# Fitting a minibinder to RNase P component 4

How do you grip a surface that is both charged and greasy? This site on RNase P component 4 is mostly helical, and it mixes arginines, lysines and acidic residues with exposed hydrocarbon and aromatic side chains. A binder must cover nonpolar surface without stranding charges away from water.

The target sequence is: MPERSRNKPEWQIRIAKERIDILFSEAVKTKDTHLRKRYMRLAKKIGMRYNVRLGEKKRLFCSHCFHYFGAEAKRRLKNGKIVIACPGCKRIARQVYK

The starting minibinder, 92 residues long, is: SYEEIVDLLLALLLALLKSFSEENSEEIEKEFSQLIKRMKSIFKKMDESVYEKTSNKAFREIIAFEKSFKSKITETAFDVIDEFILALDIYQ

Predicted starting complex, target first:
């Protein structure tokens, strides 16, 4: 990524990490689909700006429409991958199984 | 202090709500800029550890505000709140 994503002070990175954690915690608590999507979109924006990788948290939402995958999202195992049909945009997400 | 940051944050969020009930965008942008400048000035005076705690508590207040007023917050207003949240580099 270009220069704006480099050379961030550690204190900014720590704040960014905590904000990302707060957003995912709120997505678990919140039933509002629009707010859940906002939290996921914002978490990705923060991670991109401050070079904070989401890691396993990427599995919790749709990369296309930012729909949060709760326990209700239908997950299937196919060819060593977890296959999820996004309830929001209907696109297929494929995740490496463990 | 934390109380000063929360007060400015609430004033900022109320100004944002006022902006979407009024059609004078120039005056509203000026109020928003002035509040942001004041918040940045307060953050500059804090040591790093105090700022880090205060900033995250203020962020929780933004989230609480959005949950309370979600039906009154437009996508444009969310974009403005995003820019505020993303501007952690106050010293630049």
């Amino acid at each position: 990524m270009p220069e704006r994503s480099r050379n961030k002070p550690e204190w900014q990175i720590r704040i960014a990490k905590e904000r990302i954690d707060i957003l995912f915690s709120e997505a678990v608590k919140t039933k509002d689909t629009h707010l859940r999507k906002r939290y996921m979109r914002l978490a990705k924006k923060i991670g991109m700006r401050y070079n904070v990788r989401l890691g396993e948290k990427k599995r919790l939402f749709c990369s296309h429409c930012f729909h949060y995958f709760g326990a209700e999202a239908k997950r299937r195992l196919k060819n060593g991958k977890i296959v999820i049909a996004c309830p929001g945009c209907k696109r297929i997400a494929r995740q490496v199984y463990k | 202090s934390y109380e000063e940051i929360v007060d400015l944050l609430l004033a900022l969020l109320l100004a944002l709500l006022k902006s979407f009930s009024e059609e004078n965008s120039e005056e509203i942008e000026k109020e928003f800029s002035q509040l942001i400048k004041r918040m940045k000035s307060i953050f500059k005076k804090m040591d790093e550890s105090v700022y880090e705690k205060t900033s995250n508590k203020a962020f929780r207040e933004i989230i609480a505000f959005e949950k309370s007023f979600k039906s009154k917050i437009t996508e444009t207003a969310f974009d403005v709140i995003d820019e505020f949240i993303l501007a952690l580099d106050i010293y630049q």

All structures and binding changes here come from a computer model's assessment of predicted interfaces, with nothing measured. Each round modifies the best design so far, called the current lead, and is compared with it. Replaced residues belong to the binder, and the partners they contact belong to the target.

## Round 1: S55E, K67W, E75H

Problem: On helix 3, S55 hydrogen-bonds to target R19 and K67 forms a salt bridge with E26. On helix 4, E75 hydrogen-bonds to H34. Are S55E, K67W and E75H a good or bad idea for binding?

Solution: A bad idea; predicted binding drops sharply. The model cannot place the variant reliably, so any cause is conjecture, but tryptophan cannot reproduce lysine's charge pairing. The starting design remains the lead.

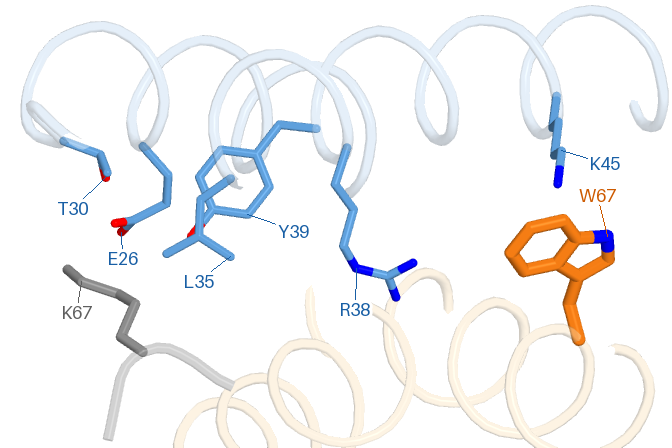
K67W, overlaid on the earlier design's pose near target E26, L35 and Y39, with the old side chain gray, the new one orange and target residues blue. Dashes in these pictures mark polar contacts in a single prediction; the text follows the consensus of the predictions, so the two can differ.

## Round 2: N56R, I90E, Y91R

Problem: N56 rests against target E18, I90 has no lasting partner, and Y91, in the terminal loop, leans on W11. Estimate whether N56R, I90E and Y91R improve, impair or maintain binding.

Solution: They likely improve it, and all three enter the lead. R56 forms a salt bridge with E18, despite the nearby positive R14. E90 pairs with R49, and R91 still leans on W11. Binder D89 now pairs with R19. Better charge matching plausibly explains the shared gain.

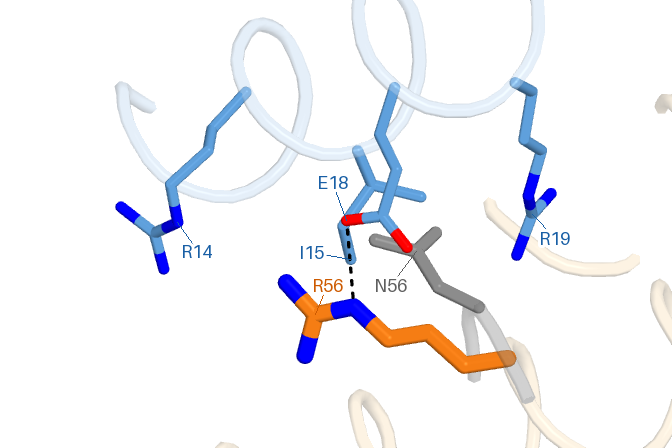
N56R beside target R14, I15, E18 and R19.

## Round 3: R56N, K67Q, I81L, F84L

Problem: R56 and K67 pair with target E18 and E26. On helix 4, I81 grazes R38 and F84 has no regular partner. Is binding lost with R56N, K67Q, I81L and F84L?

Solution: Yes, predicted binding declines steeply, and the lead stands. N56 and Q67 offer hydrogen bonds in place of salt bridges, while neither leucine adds a contact. Binder L86 also loses its hold on K45, I46 and Y50. Weaker charge pairing may contribute.

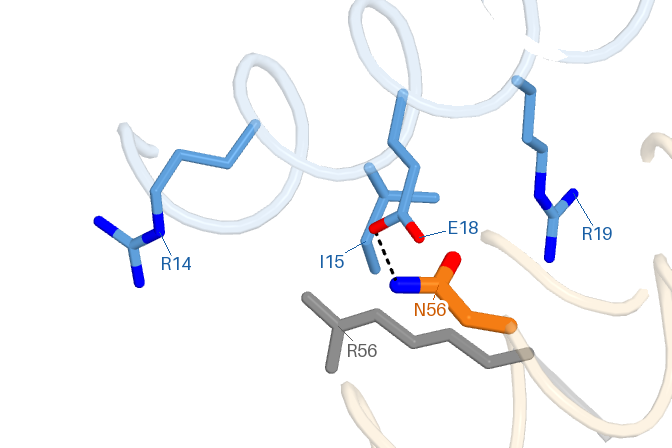
R56N near target R14, E18 and R19.

## Round 4: F59L, I81K, D89E, E90D

Problem: F59, on helix 3, packs against target R19, I22 and L23, and I81 skims R38. D89 contacts Q12, R19 and Y50, while E90 pairs with R49. Does the F59L, I81K, D89E, E90D variant retain less affinity than the current lead?

Solution: Yes, far less is predicted, and it is dropped. No dependable pose emerges. Leucine may underfill the space around F59, and K81 could repel R38.

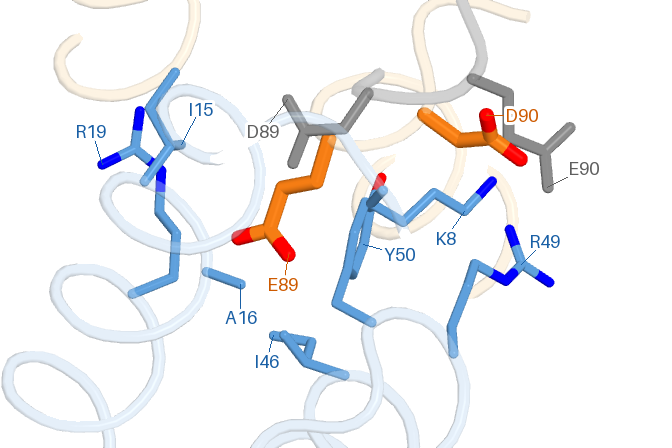
D89E and E90D near target R19, R49 and Y50.

## Round 5: Y51M, R56Y, D82L

Problem: Y51, on helix 3, lies against target W11, and R56 pairs with E18. D82, on helix 4, bridges R38 and K45 and touches L42. Do Y51M, R56Y and D82L leave binding unchanged?

Solution: No, modelled binding goes down greatly, so the lead stays. The binder's placement is uncertain, but leucine at 82 would leave the target's positive charges without their acidic partner.

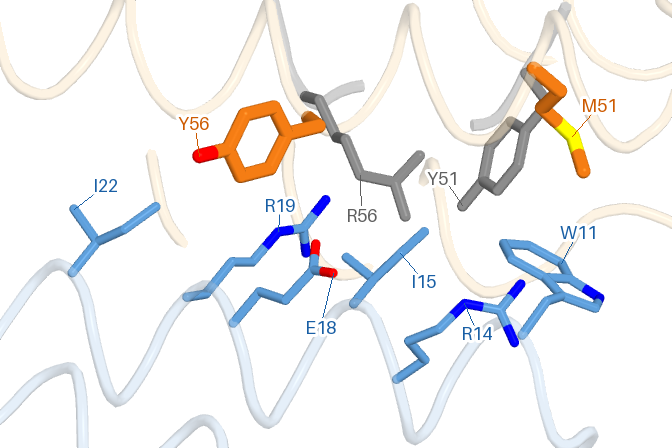
R56Y and Y51M near target W11, R14 and E18.

## Round 6: S49E, K70P, L86F

Problem: On helix 3, S49 has no steady partner and K70 brushes target D32 and L35. On helix 4, L86 packs against K45, I46 and R49, with a backbone-mediated hydrogen bond to Y50. The budget covers only variants that improve binding. Do S49E, K70P and L86F qualify?

Solution: They don't; predicted binding is about flat, and none is kept. F86 extends its packing to Y50, while E49 and P70 hold no contacts. Proline often disrupts helices, so a gain and a cost could be cancelling.

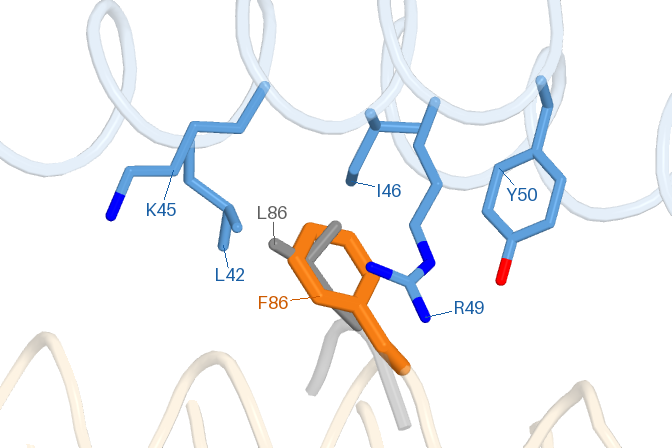
L86F among target K45, I46, R49 and Y50.

## Round 7: E48A, F78L, L86I, D89E

Problem: E48 grazes target W11, and F78, on helix 4, covers L35 and R38. L86 sits against K45, I46 and R49, and D89 pairs with R19. Are E48A, F78L, L86I and D89E a good or bad idea?

Solution: A bad idea; computed binding falls a long way, and the lead holds. A48 makes no contact, L78 loses L35, and I86 loses I46. E89 keeps the salt bridge and adds packing, so thinner coverage elsewhere may matter.

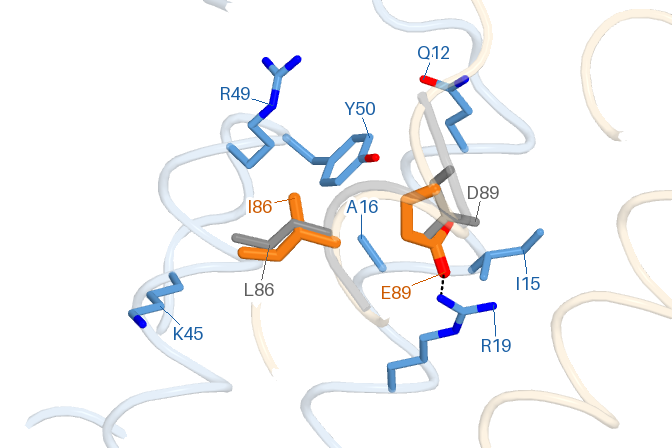
D89E and L86I near target I15, R19, K45 and Y50.

## Round 8: E75K, D89I, E90D

Problem: E75 now pairs with target R41. D89 contacts Q12, R19 and Y50, and E90 pairs with R49. Estimate whether E75K, D89I and E90D improve, impair or maintain binding.

Solution: They likely improve it, and this becomes the lead. I89 nestles among Q12, I15, R19, I46 and Y50. D90 keeps R49 and adds hydrogen bonds to Q12 and Y50, while K75 has no steady partner. Salt bridges are sacrificed, suggesting that the largely nonpolar hollow around 89 suits hydrocarbon better than charge.

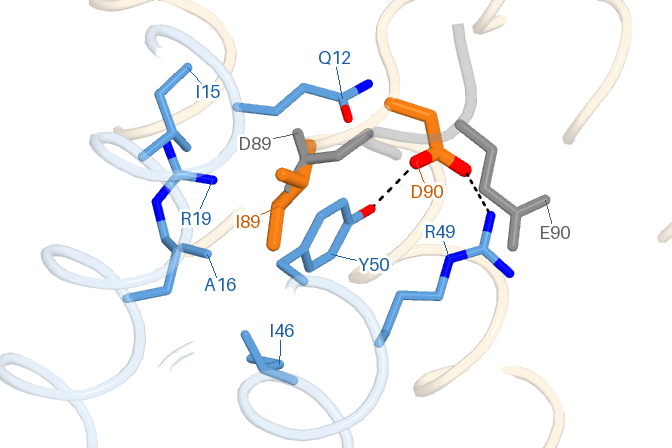
D89I and E90D among target I15, R19, I46, R49 and Y50.

## Round 9: R60A, D82N, D90Y

Problem: R60, on helix 3, rests on target I22. D82 bridges R38 and K45, and D90 engages Q12, R49 and Y50. Is binding lost with R60A, D82N and D90Y?

Solution: Yes, predicted binding declines, and the lead is unchanged. A60 no longer reaches I22, N82 only hydrogen-bonds to R38, and Y90 contacts only Y50. Removing acids from this positive face is a probable cost.

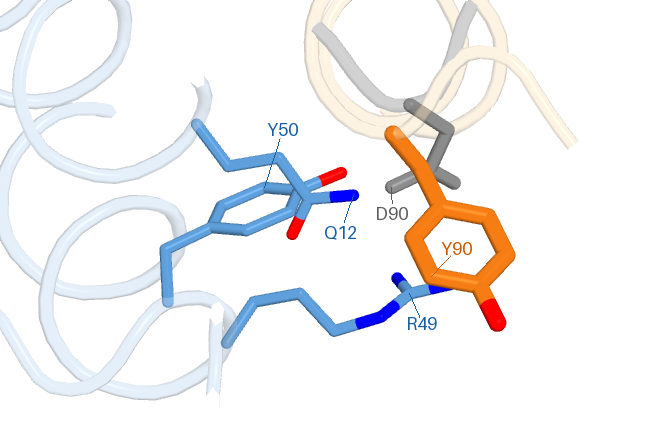
D90Y beside target Q12, R49 and Y50.

## Round 10: F59L, E66R, D82N, I89E

Problem: F59 covers target R19, I22 and L23, and I89 fills the hollow by I15, I46 and Y50. E66, on helix 3, pairs with R38, as does D82. Does the F59L, E66R, D82N, I89E variant retain less affinity than the current lead?

Solution: Yes, much less is expected, and it is discarded. Without a credible pose, we can only infer why: R38 would lose its acidic partners and face another arginine, while the hollow would receive a charge.

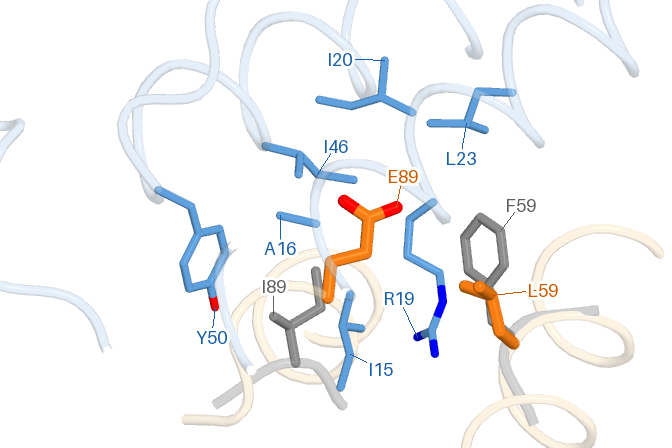
I89E and F59L, overlaid on the earlier design's pose near target I15, R19, L23 and Y50.

## Round 11: F59Y, E66Y, K70I

Problem: F59 lies on target R19, I22 and L23, E66 pairs with R38, and K70 brushes D32 and L35. Do F59Y, E66Y and K70I leave binding unchanged?

Solution: No, predicted binding goes down heavily, and none is kept. Y59 retains the packing and hydrogen-bonds to R19's backbone. Y66 touches Y39, and I70 touches H34, L35 and R38. These additions apparently cannot offset losing the E66 and K67 salt bridges and binder Y51's packing.

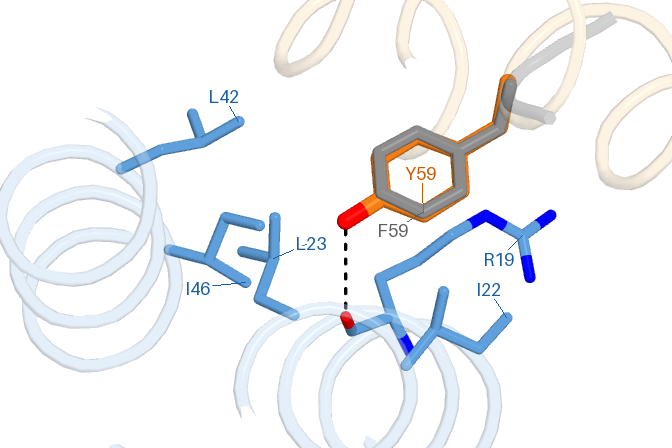
F59Y against target R19, I22 and L23.

## Round 12: E66L, I89V, D90H

Problem: E66 pairs with target R38, I89 occupies the hollow, and D90 pairs with R49. On a budget for improvements only, do E66L, I89V and D90H qualify?

Solution: They don't; predicted binding goes far down, and the lead stays. The model finds no convincing arrangement. Taking acids away from both arginines is a plausible cause.

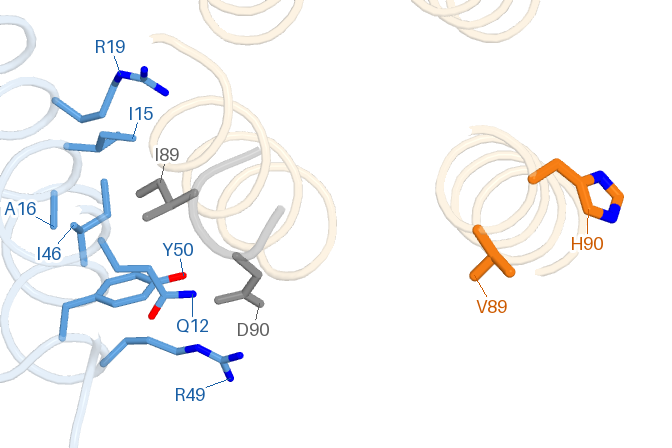
I89V and D90H, overlaid on the earlier design's pose near target I15, R49 and Y50.

## Round 13: E48Q, R56Q, I63L, I89V

Problem: On helix 3, E48 skims target W11 and R14, R56 pairs with E18, and I63 rests on E26. I89 occupies the hollow. Are E48Q, R56Q, I63L and I89V a good or bad idea?

Solution: Neither, really. Predicted binding holds about steady, so the lead remains. Q48 packs on W11, Q56 hydrogen-bonds to E18 and touches I22, and L63 shifts to L23. V89 loses R19 and I46 but reaches A16. Valine is tolerable in this company, which points toward its companions in round 12.

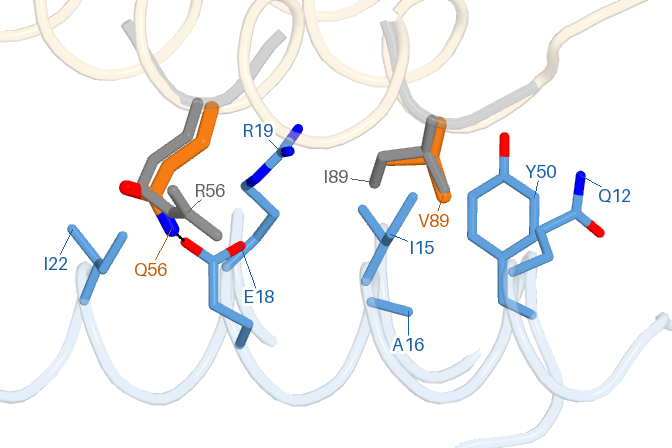
I89V and R56Q near target I15, A16, E18, I22 and Y50.

## Round 14: K67F, K70R, D82E, D90E

Problem: K67 pairs with target E26, and K70 grazes D32 and L35. D82 bridges R38 and K45, while D90 engages Q12, R49 and Y50. Estimate whether K67F, K70R, D82E and D90E improve, impair or maintain binding.

Solution: They likely impair it, and are set aside. F67 trades E26 for L35, though R70 pairs with D32. E90 keeps R49 and Y50. The longer E82 switches from R38 to R41, and binder L86 loses I46, so an acid's reach may matter alongside its charge.

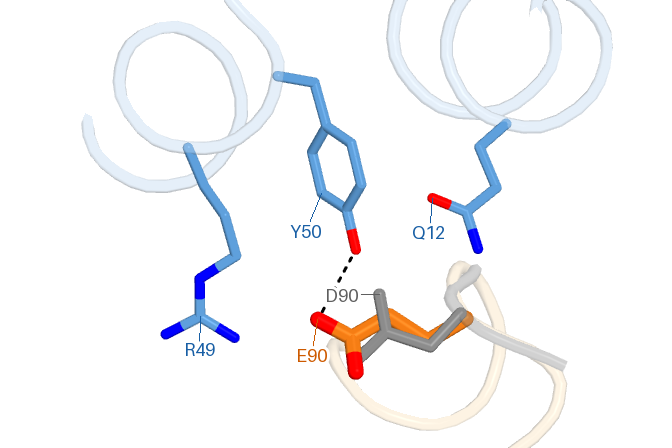
D90E near target Q12, R49 and Y50.

## Round 15: F32A, F78Y, L86F, D90E

Problem: Binder F32, on helix 2, has no steady target contact. F78 rests on target R38, L86 packs against K45, I46 and R49, and D90 pairs with R49. Is binding lost with F32A, F78Y, L86F and D90E?

Solution: No, a gain is predicted, and all four enter the lead. A32 stays clear of the target, and Y78 keeps R38. F86 exchanges I46 for packing on Y50, while E90 keeps its salt bridge and packs against Q12 and Y50. Fuller coverage of Y50 may help, but L86F and D90E each appeared earlier without a net gain, so neither earns sole credit.

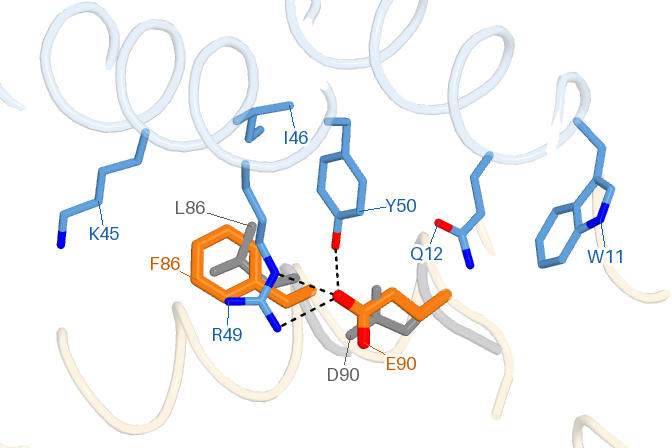
L86F and D90E around target Q12, K45, R49 and Y50.

## Round 16: F59M, K70Y, R91F

Problem: F59 covers target R19, I22 and L23. K70 now pairs with D32 and touches L35, and R91 leans on W11. Does the F59M, K70Y, R91F variant retain less affinity than the current lead?

Solution: Yes, it is predicted to retain less, and the lead stands. M59 loses I22, Y70 reduces the salt bridge to a hydrogen bond, and F91 keeps W11. Flexible methionine may cover this patch less well than a flat ring.

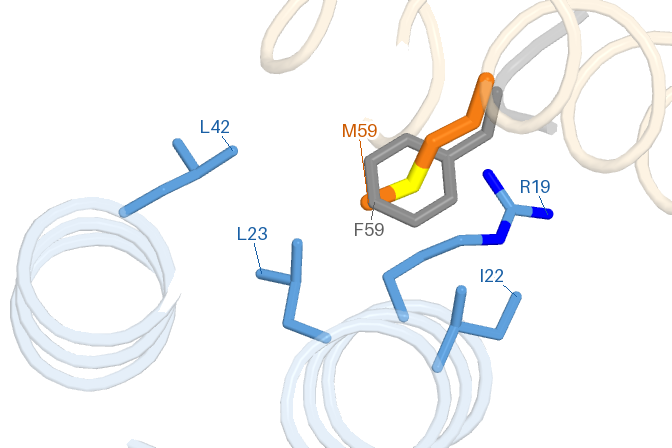
F59M near target R19, I22 and L23.

## Round 17: E48D, E52I, R56S, I89L

Problem: On helix 3, E48 grazes target R14, E52 pairs with R14, and R56 pairs with E18. I89 fills the hollow. Do E48D, E52I, R56S and I89L leave binding unchanged?

Solution: No, computed binding goes down, and none carries forward. D48 has no partner, I52 moves onto I15, and S56 only skims E18 and R19. L89 preserves the hollow's contacts, making the lost salt bridges the likelier cause.

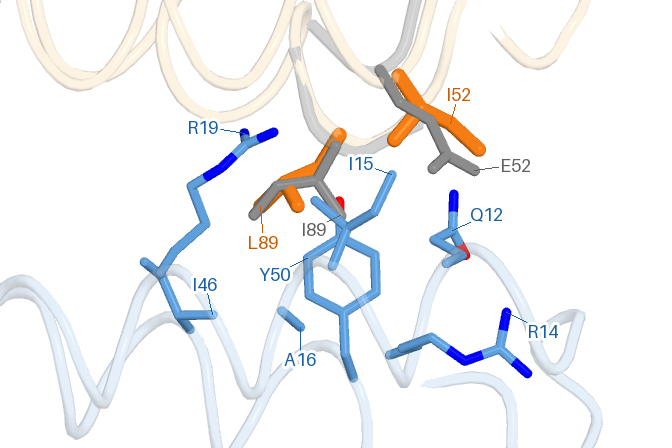
I89L and E52I near target R14, I15, I46 and Y50.

## Round 18: R56Q, L88P, E90K, R91N

Problem: R56 pairs with target E18, and L88, on helix 4, now lacks a steady partner. E90 engages Q12, R49 and Y50, and R91 touches W11. With a budget only for improvements, do R56Q, L88P, E90K and R91N qualify?

Solution: They don't; predicted binding goes down, and the lead stays. Q56 hydrogen-bonds to I15's backbone, E18 and R19, but P88, K90 and N91 hold no contacts. Since R56Q was tolerated in round 13, suspicion falls on proline in the helix and charge reversal beside R49.

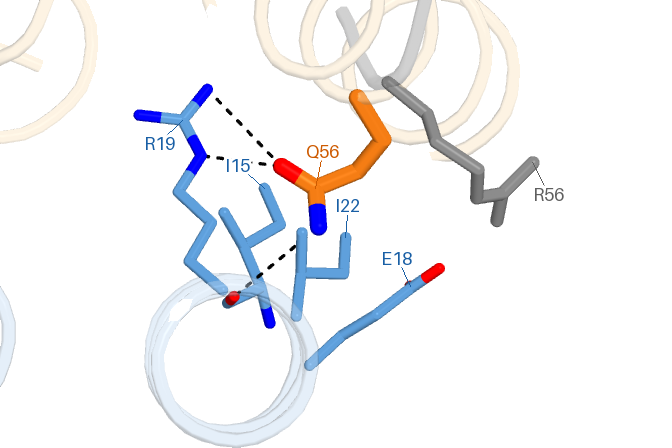
R56Q among target I15, E18, R19 and I22.

## Round 19: E52Y, F59L, R91Q

Problem: E52 pairs with target R14, F59 covers R19, I22 and L23, and R91 leans on W11. Are E52Y, F59L and R91Q a good or bad idea?

Solution: A bad idea; predicted binding drops greatly, and the lead holds. Y52 abandons R14 for I15 and E18, L59 loses L23, and Q91 keeps W11. The missing salt bridge and reduced packing probably share responsibility.

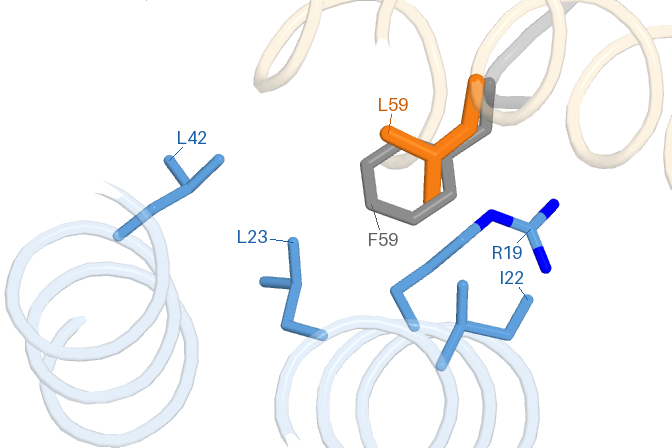
F59L beside target R19, I22 and L23.

## The resulting design

The best design comes from round 15. Relative to the start, it carries F32A, N56R, E75K, F78Y, L86F, D89I, I90E and Y91R. Its predicted binding is far better, and the model is confident in its interface.

Its sequence is: SYEEIVDLLLALLLALLKSFSEENSEEIEKEASQLIKRMKSIFKKMDESVYEKTSRKAFREIIAFEKSFKSKITKTAYDVIDEFIFALIERQ

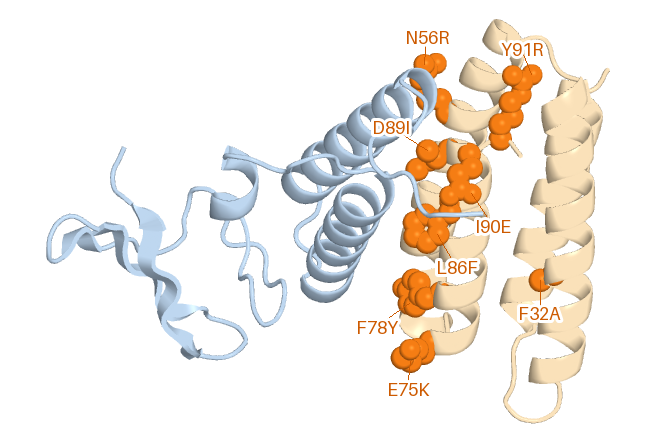
The whole final complex, with the target pale blue, the binder pale orange and side chains that differ from the start as orange spheres.

## What this target wants from a binder

Replacements always came in groups, so these preferences are inferences. The predictions favor nonpolar packing by helices 3 and 4, surrounded by matched charges.

For packing, they favor phenylalanine at binder position 59 against target R19, I22 and L23; every variant replacing it fared worse. Position 89 suits an aliphatic side chain such as isoleucine, among target I15, A16, I46 and Y50. Binder I85 covers target L42, and rings at 78 and 86 suit target R38 and Y50, respectively.

For charge, they favor acids at binder 52, 66, 82 and 90, facing target R14, R38, R38/K45 and R49, respectively. Aspartate looks preferable at 82, while either acid serves at 90. Positive side chains at binder 56, 67 and 70 match target E18, E26 and D32, although glutamine can be tolerated at 56.

The predictions argue against neutralizing or reversing those acids, removing K67's charge, shrinking F59 or adding a hydroxyl to it, and putting a charge at 89. Proline in the contact helices brings no predicted gain.